# An antibody Fv against a helix-turn-helix transcriptional regulator

The starting design is an antibody Fv that lays its long heavy CDR3 across helices and adjoining loops of a helix-turn-helix transcriptional regulator from Pseudomonadota.

Target, possibly a single domain: MKVFSNPDRLLLLCQLSQGERRVGELQELVGIGQPTLSQQLGVLREEGLVATRREGKQIHYRIASPQALAVLQVLYEQFCDQPKGEATC

Starting design: VH: QVQLVQSGAEVKKPGASVKVSCKASGYTFTSLRIHWVRQAPGQGLEWMGTIRPNDGTANYAQKFQGRVSMTRDTSTSTVYMELSSLRYEDTAVYYCAREAIVIVESGGYQLKRVVDYWGQGTLVTVSS VL: QSVLTQPASVSGSPGQSITISCTGTSSDVGLISSLSWYQQHPGKAPKLMIYEAINRHSGVSSRFSGSKSGNTASLTISGLQAEDEADYYCFSEPSKDVYVFGGGTKLTVL

A model of the two together, with the target as the first chain:
Amino acid sequence: MKVFSNPDRLLLLCQLSQGERRVGELQELVGIGQPTLSQQLGVLREEGLVATRREGKQIHYRIASPQALAVLQVLYEQFCDQPKGEATC
Amino acid sequence: QVQLVQSGAEVKKPGASVKVSCKASGYTFTSLRIHWVRQAPGQGLEWMGTIRPNDGTANYAQKFQGRVSMTRDTSTSTVYMELSSLRYEDTAVYYCAREAIVIVESGGYQLKRVVDYWGQGTLVTVSS
Amino acid sequence: QSVLTQPASVSGSPGQSITISCTGTSSDVGLISSLSWYQQHPGKAPKLMIYEAINRHSGVSSRFSGSKSGNTASLTISGLQAEDEADYYCFSEPSKDVYVFGGGTKLTVL
Repeated sequence: MKVFSNPDRLLLLCQLSQGERRVGELQELVGIGQPTLSQQLGVLREEGLVATRREGKQIHYRIASPQALAVLQVLYEQFCDQPKGEATC
Repeated sequence: QVQLVQSGAEVKKPGASVKVSCKASGYTFTSLRIHWVRQAPGQGLEWMGTIRPNDGTANYAQKFQGRVSMTRDTSTSTVYMELSSLRYEDTAVYYCAREAIVIVESGGYQLKRVVDYWGQGTLVTVSS
Repeated sequence: QSVLTQPASVSGSPGQSITISCTGTSSDVGLISSLSWYQQHPGKAPKLMIYEAINRHSGVSSRFSGSKSGNTASLTISGLQAEDEADYYCFSEPSKDVYVFGGGTKLTVL
């Protein structure tokens, strides 16, 4: 569960829970700039929580762990679906 | 066992207000949104709005903006819908319904919202 | 509102298959892909049948199936039975935190 303790990683998981995203979309949705964005996505991928696919020159991220979503499912209303903020789910 | 139990039928005069309650049990009340939906006699279902029980934030259908108020009491796990300035056409069965968050697999794993449990309905009759 | 359009009525004989359509007024893929179907018998609250266009809710007979194509979602009932006679509604979220029902379809089993 230490993966969920980082606010940036939590916001990324919230966005990816809604569907597959390109890196640029994630940056816009969560407001996390480089190199932090790439670092946090790397941690998520190393932990097996997200997976990538290439489409041309673009890299898409998606949730790969149903266990990760089960945790988010419990927390969703309080952490992912905020009325106003830089990132929302 | 998830349950949504609504208050009893009401008879009101035009111009009055009505407040319908919906008591939730069998799940964590603050974790899921509640919808209000009405159905006039012989008519279809009409969405009225939603409330987030965790912070009380509500969203209303444009048609009801200004006449509807949705509130909650977390200590009793109860949501309320109040409709003011009642007219004859407000005669309807009023339902509360719970919105669950479910996991689906579609190009990866995703969280989706679905309205899955309904209260029994509350008849509100507006007559003179 | 005409965001989601359903036929007013459909009918079929026991044992046959019938399909109820729900057509969106926009080509927004999210409107149709996030759509739910509800069954309502007279005097009863609606019951969730299908969510996210194609997924059967727990306890719903496999005779009910959902599909989508373009801006139209469809509910198909195979092996039609007398108890399937009810009103059917589609429901979706055309914009964030704004929801709408279709007008409803009365299914008659002849």

All structures and effects described here come from computation, not experiment. Numbering runs sequentially along each chain, without an antibody scheme. Binder residues are marked heavy or light, and all others belong to the target.

Heavy Ile101, heavy Ile103 and heavy Leu111 cover the helical face from Leu69 to Tyr76, while heavy Tyr109 pairs with the strand at Ile63. Heavy Arg33, heavy Arg52, heavy Arg113 and light Lys96 gather around the acidic Glu77 and Asp81.

## Step 1: threonine in place of heavy Ile103, tyrosine in place of heavy Leu111

The isoleucine rests on Leu69, Ala70 and Gln73. The leucine sits among Ser17, Leu69, Leu72, Gln73 and Tyr76, its backbone hydrogen-bonded to Ser17 and Gln18. Per the model, the pair probably lowers affinity sharply.

The variant cannot be placed reliably. Lost hydrophobic surface or crowding by the ring could be responsible.

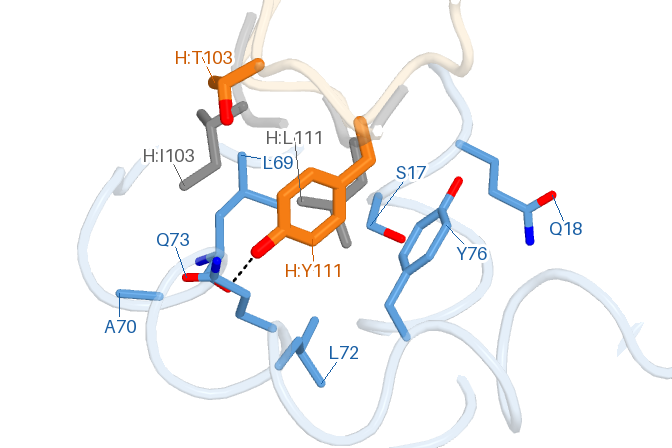
Tyrosine at heavy 111 and threonine at heavy 103 near Ser17, Leu69 and Tyr76, with old side chains gray, new ones orange and target residues blue. Each close-up shows one of several predicted models, with close polar atoms joined by dashes; the text goes by what most predictions agree on, which may be fewer bonds.

## Step 2: aspartate in place of heavy Gln110

The glutamine lies against Gln18 and Gly19. Our model suggests that the swap greatly hinders recognition.

No dependable pose emerges, so repulsion from nearby Glu20 is only a guess.

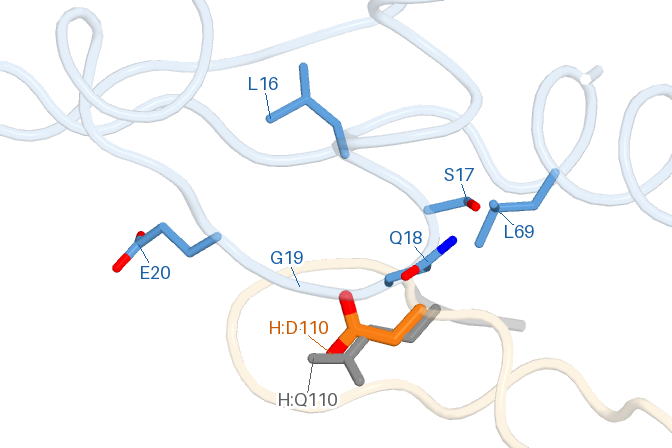
Aspartate at heavy 110 beside Gln18, Gly19 and Glu20.

## Step 3: glutamine in place of heavy Arg52

This CDR2 arginine forms a salt bridge with Glu77, hydrogen-bonds to the backbones of Glu77 and Asp81, and touches Pro83. With glutamine in place, the binder is predicted to bind far worse.

Its placement is uncertain. In this design, the salt bridge and backbone bonds may together steady the pose.

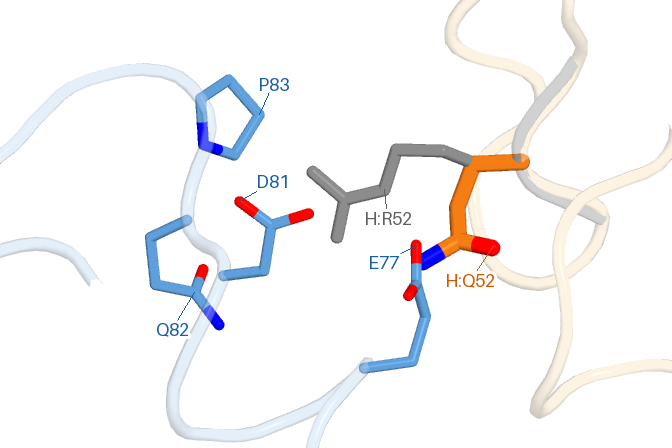
Glutamine at heavy 52, overlaid on the earlier pose, near Glu77, Asp81 and Pro83.

## Step 4: threonine in place of heavy Arg33

This CDR1 arginine forms salt bridges with Glu77 and Asp81. Per the model, threonine probably lowers affinity.

The pose is unresolved, but a short neutral side chain presumably cannot replace those charge pairs.

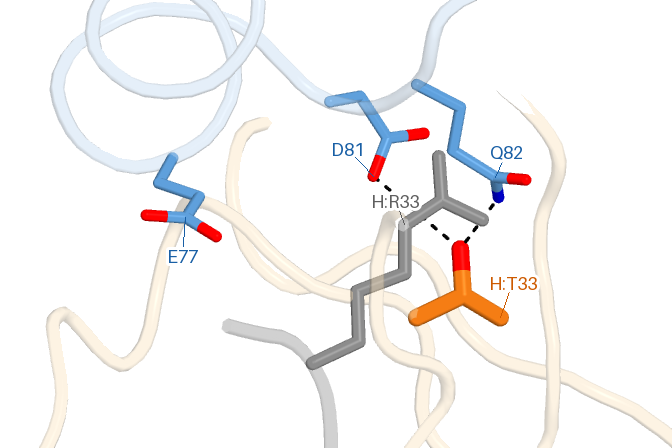
Threonine at heavy 33 with Glu77 and Asp81.

## Step 5: asparagine in place of heavy Thr57

This CDR2 threonine only grazes Pro83. Our model suggests that the swap hardly affects recognition, and the starting design remains the running best.

Asparagine finds no lasting contact, as suits a peripheral position. Heavy Arg52 loses its bond to the Glu77 backbone without evident cost.

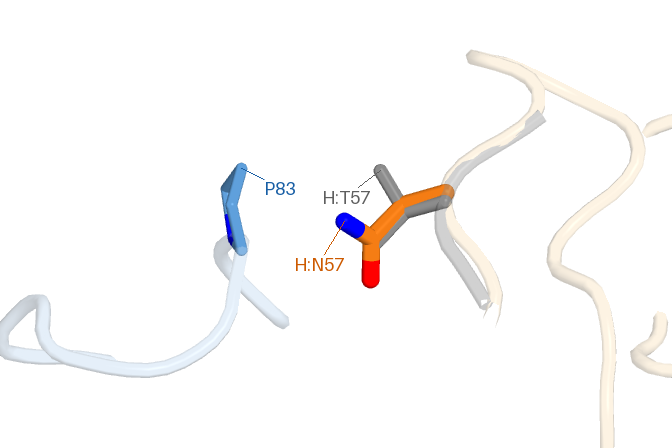
Asparagine at heavy 57 near Pro83.

## Step 6: lysine in place of heavy Ile103, arginine in place of heavy Gly107

The isoleucine contacts Leu69, Ala70 and Gln73, while the glycine brushes Glu20 and Arg62. With both swaps in place, predicted binding improves, and this becomes the running best.

Lysine keeps Leu69 and Gln73, and arginine forms a salt bridge with Glu20, though close to the positive Arg53. The pose shifts: heavy Thr28 bonds to Gln78 and heavy Ser31 to the Glu77 backbone, while heavy Arg33 and heavy Arg52 lose their Glu77 bridges. The new charge pair may help, but neither swap can be credited alone.

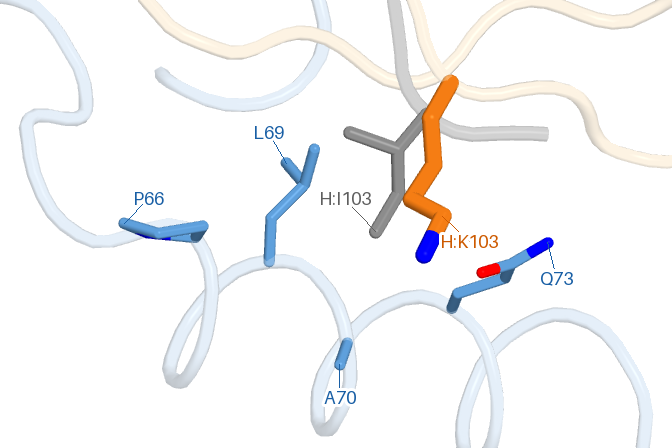
Lysine at heavy 103 beside Leu69, Ala70 and Gln73.

## Step 7: alanine in place of heavy Glu99

This CDR3 glutamate sits near the similarly charged Asp81. Per the model, alanine probably boosts affinity, and it is carried forward.

Alanine makes no stable target contact, so relief of repulsion is the likely benefit. Heavy Arg33 regains its Glu77 bridge and heavy Arg52 its bond to that backbone, while the bonds from heavy Thr28 and heavy Ser31 lapse.

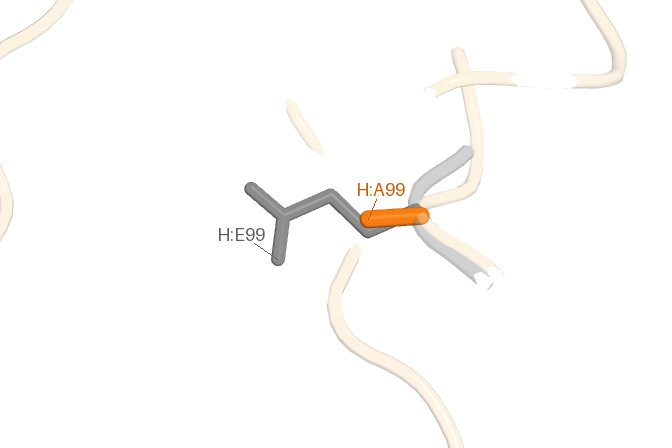
Alanine at heavy 99, with no target residue near enough to draw.

## Step 8: leucine in place of heavy Lys103

The lysine lies along Leu69 and Gln73. Our model suggests that leucine enhances recognition, and it joins the running best.

Leucine touches only Leu69, a nonpolar neighbor that probably suits it better than a charged side chain. The gain comes even though heavy Arg107 loses its Glu20 bridge.

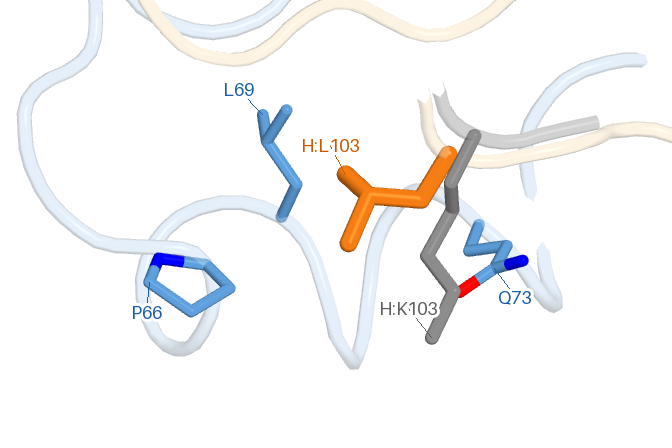
Leucine at heavy 103 with Pro66, Leu69 and Gln73.

## Step 9: glutamine in place of heavy Arg33, arginine in place of heavy Gln110

The original arginine bridges Glu77 and Asp81, and the original glutamine meets Gln18 and Gly19. With these swaps, the binder is expected to bind worse.

Heavy Gln33 touches Glu77 without either bridge, heavy Arg110 keeps only Gly19, and heavy Lys112 loses its bond to the Gln18 backbone. A cost from the lost bridges would agree with step 4, though either swap may contribute.

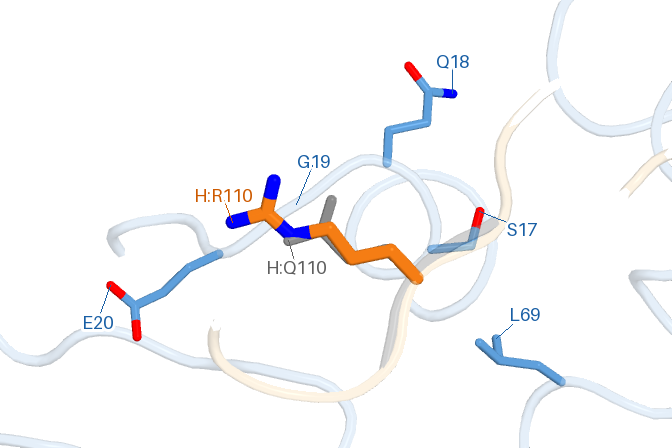
Arginine at heavy 110 near Gln18, Gly19 and Glu20.

## Step 10: phenylalanine in place of heavy Arg52

The arginine now holds only a hydrogen bond to the Glu77 backbone. Per the model, phenylalanine probably leaves affinity about the same, and it is not kept.

The ring leans on Pro83, and heavy Arg107 recovers its Glu20 bridge. Heavy Arg52 apparently has less to lose than in step 3.

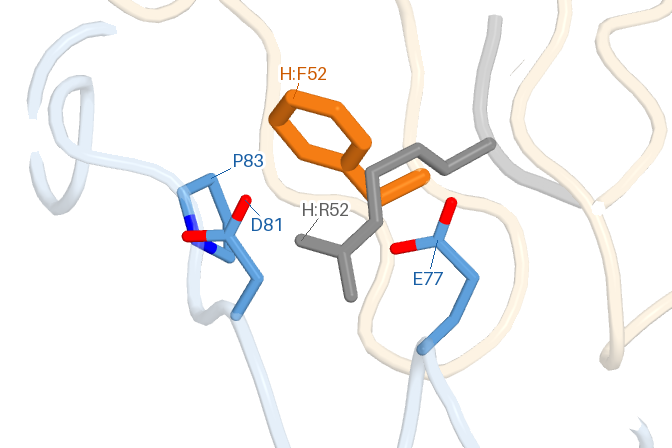
Phenylalanine at heavy 52 with Glu77, Asp81 and Pro83.

## Step 11: methionine in place of heavy Tyr109

The tyrosine pairs backbone to backbone with Ile63 and covers the stretch from there to Pro66. Our model suggests that methionine severely hinders recognition.

Methionine reaches Pro66 and Leu69 but loses the Ile63 bond. The broad ring probably holds the backbone in register with the strand.

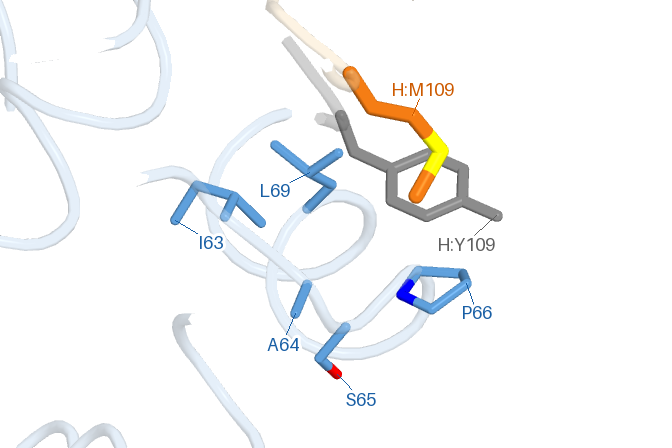
Methionine at heavy 109 near Ile63, Pro66 and Leu69.

## Step 12: serine in place of heavy Arg52

Again the arginine offers its bond to the Glu77 backbone. With serine in place, modelled binding is about the same, and the running best stands.

Serine has no persistent contact, and heavy Arg107 again bridges Glu20. Either that compensates or this position now contributes little.

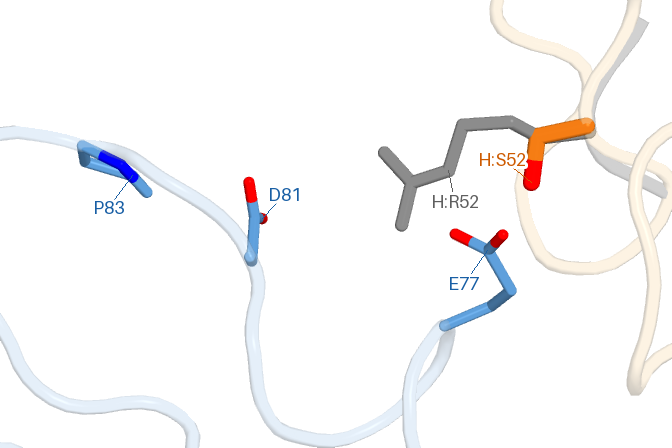
Serine at heavy 52 with Glu77, Asp81 and Pro83.

## Step 13: serine in place of heavy Arg33, asparagine in place of heavy Tyr109

The arginine pairs with Glu77 and Asp81, and the tyrosine spans Ile63 to Pro66. Per the model, the combination probably lowers affinity greatly.

Serine hydrogen-bonds to Glu77, while asparagine merely skims Ser17 and Leu69. The missing salt bridges and strand pairing may both matter, despite a new bridge from heavy Arg52 to Asp81.

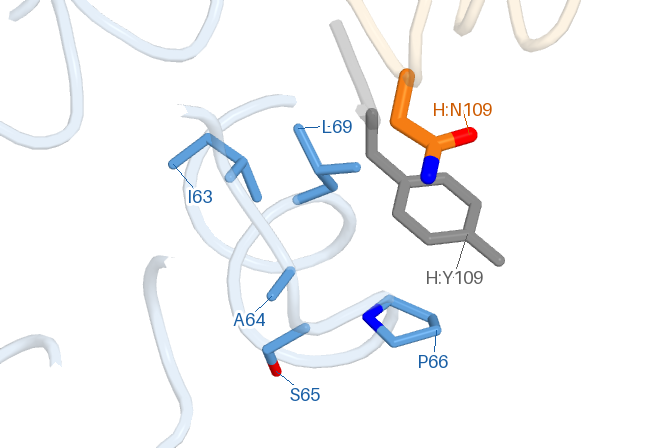
Asparagine at heavy 109 with Ile63, Pro66 and Leu69.

## Step 14: phenylalanine in place of heavy Leu111

The leucine bonds to the Ser17 backbone and nestles among Leu69, Leu72, Gln73 and Tyr76. Our model suggests that phenylalanine strongly hinders recognition.

All these contacts survive, so they do not explain the drop. Heavy Lys112 loses its Gln18 bond, hinting that the ring strains the loop.

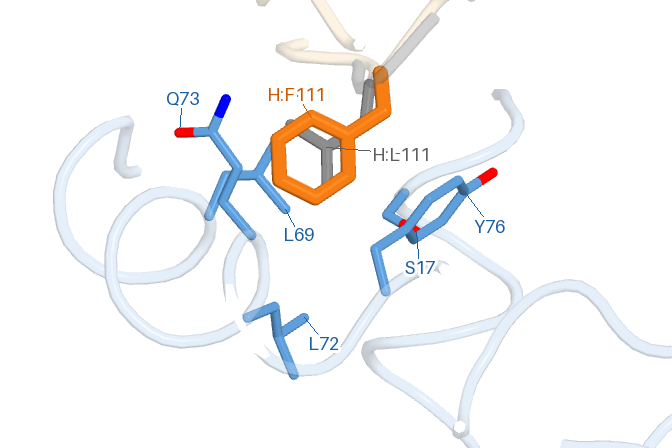
Phenylalanine at heavy 111 among Ser17, Leu69, Leu72 and Tyr76.

## Step 15: glutamate in place of heavy Gly108

The glycine lightly contacts Arg62 and Ile63. With glutamate in place, the binder is predicted to bind far worse.

Glutamate meets Arg62 but approaches the negative Glu20, and heavy Tyr109 loses its hold on Ile63 and Ala64. Repulsion or added bulk probably pushes the loop off the strand.

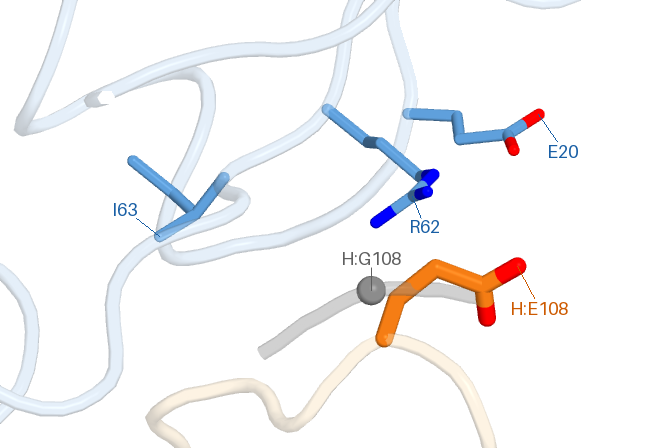
Glutamate at heavy 108 near Glu20, Arg62 and Ile63.

## Step 16: histidine in place of heavy Tyr109, lysine in place of heavy Arg113

The tyrosine lies along Ile63 to Pro66, and the arginine bridges Glu77 and Asp81. Per the model, these swaps probably lower affinity steeply.

Histidine touches only Leu69, and lysine keeps only Asp81. Lost strand pairing is again a likely cause, though inseparable here from the lost Glu77 bridge.

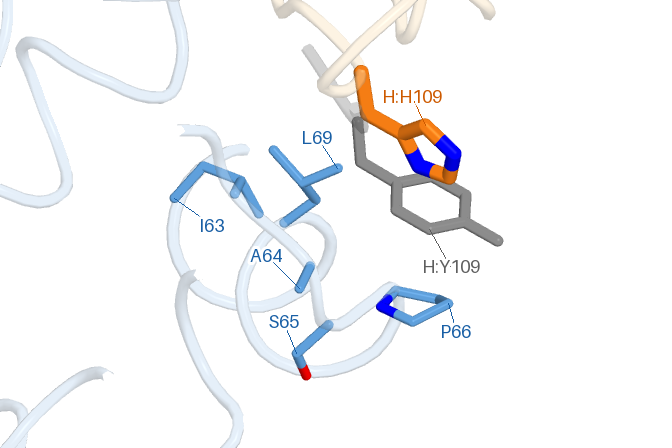
Histidine at heavy 109 with Ile63, Pro66 and Leu69.

## The final design and what the target wants

The overall best comes from step 8 and carries heavy Ala99, heavy Leu103 and heavy Arg107. It is predicted to bind far better than the start, with moderate confidence in its interface.

Final design: VH: QVQLVQSGAEVKKPGASVKVSCKASGYTFTSLRIHWVRQAPGQGLEWMGTIRPNDGTANYAQKFQGRVSMTRDTSTSTVYMELSSLRYEDTAVYYCARAAIVLVESRGYQLKRVVDYWGQGTLVTVSS VL: QSVLTQPASVSGSPGQSITISCTGTSSDVGLISSLSWYQQHPGKAPKLMIYEAINRHSGVSSRFSGSKSGNTASLTISGLQAEDEADYYCFSEPSKDVYVFGGGTKLTVL

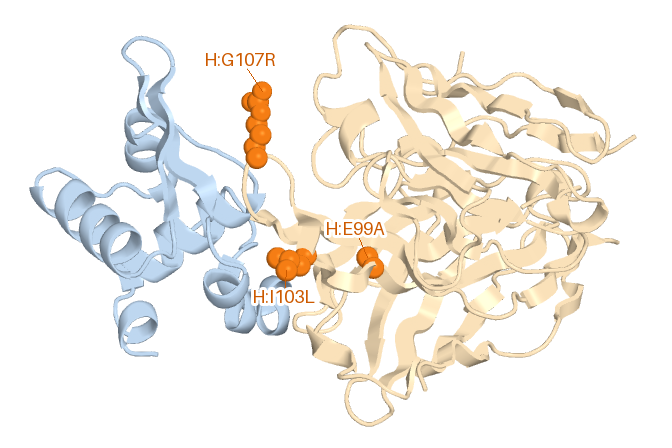
The final complex, with the target pale blue, the binder pale orange and side chains changed from the start as orange spheres.

The predictions favor tyrosine at heavy 109, paired with Ile63, and leucine at heavy 111, between Ser17 and the Leu69 helix. Around them, they favor glycine at heavy 108, glutamine at heavy 110 and leucine over lysine at heavy 103. Facing Glu77 and Asp81, they favor arginine at heavy 33, probably also at heavy 113, and a small neutral residue at heavy 99.

Arginine at heavy 107 is never tested alone, and heavy 52 tolerates replacement in the later design. The predictions argue against acidic side chains at heavy 99, 108 and 110, aromatic rings at heavy 111, and anything that draws heavy Tyr109 away from the strand.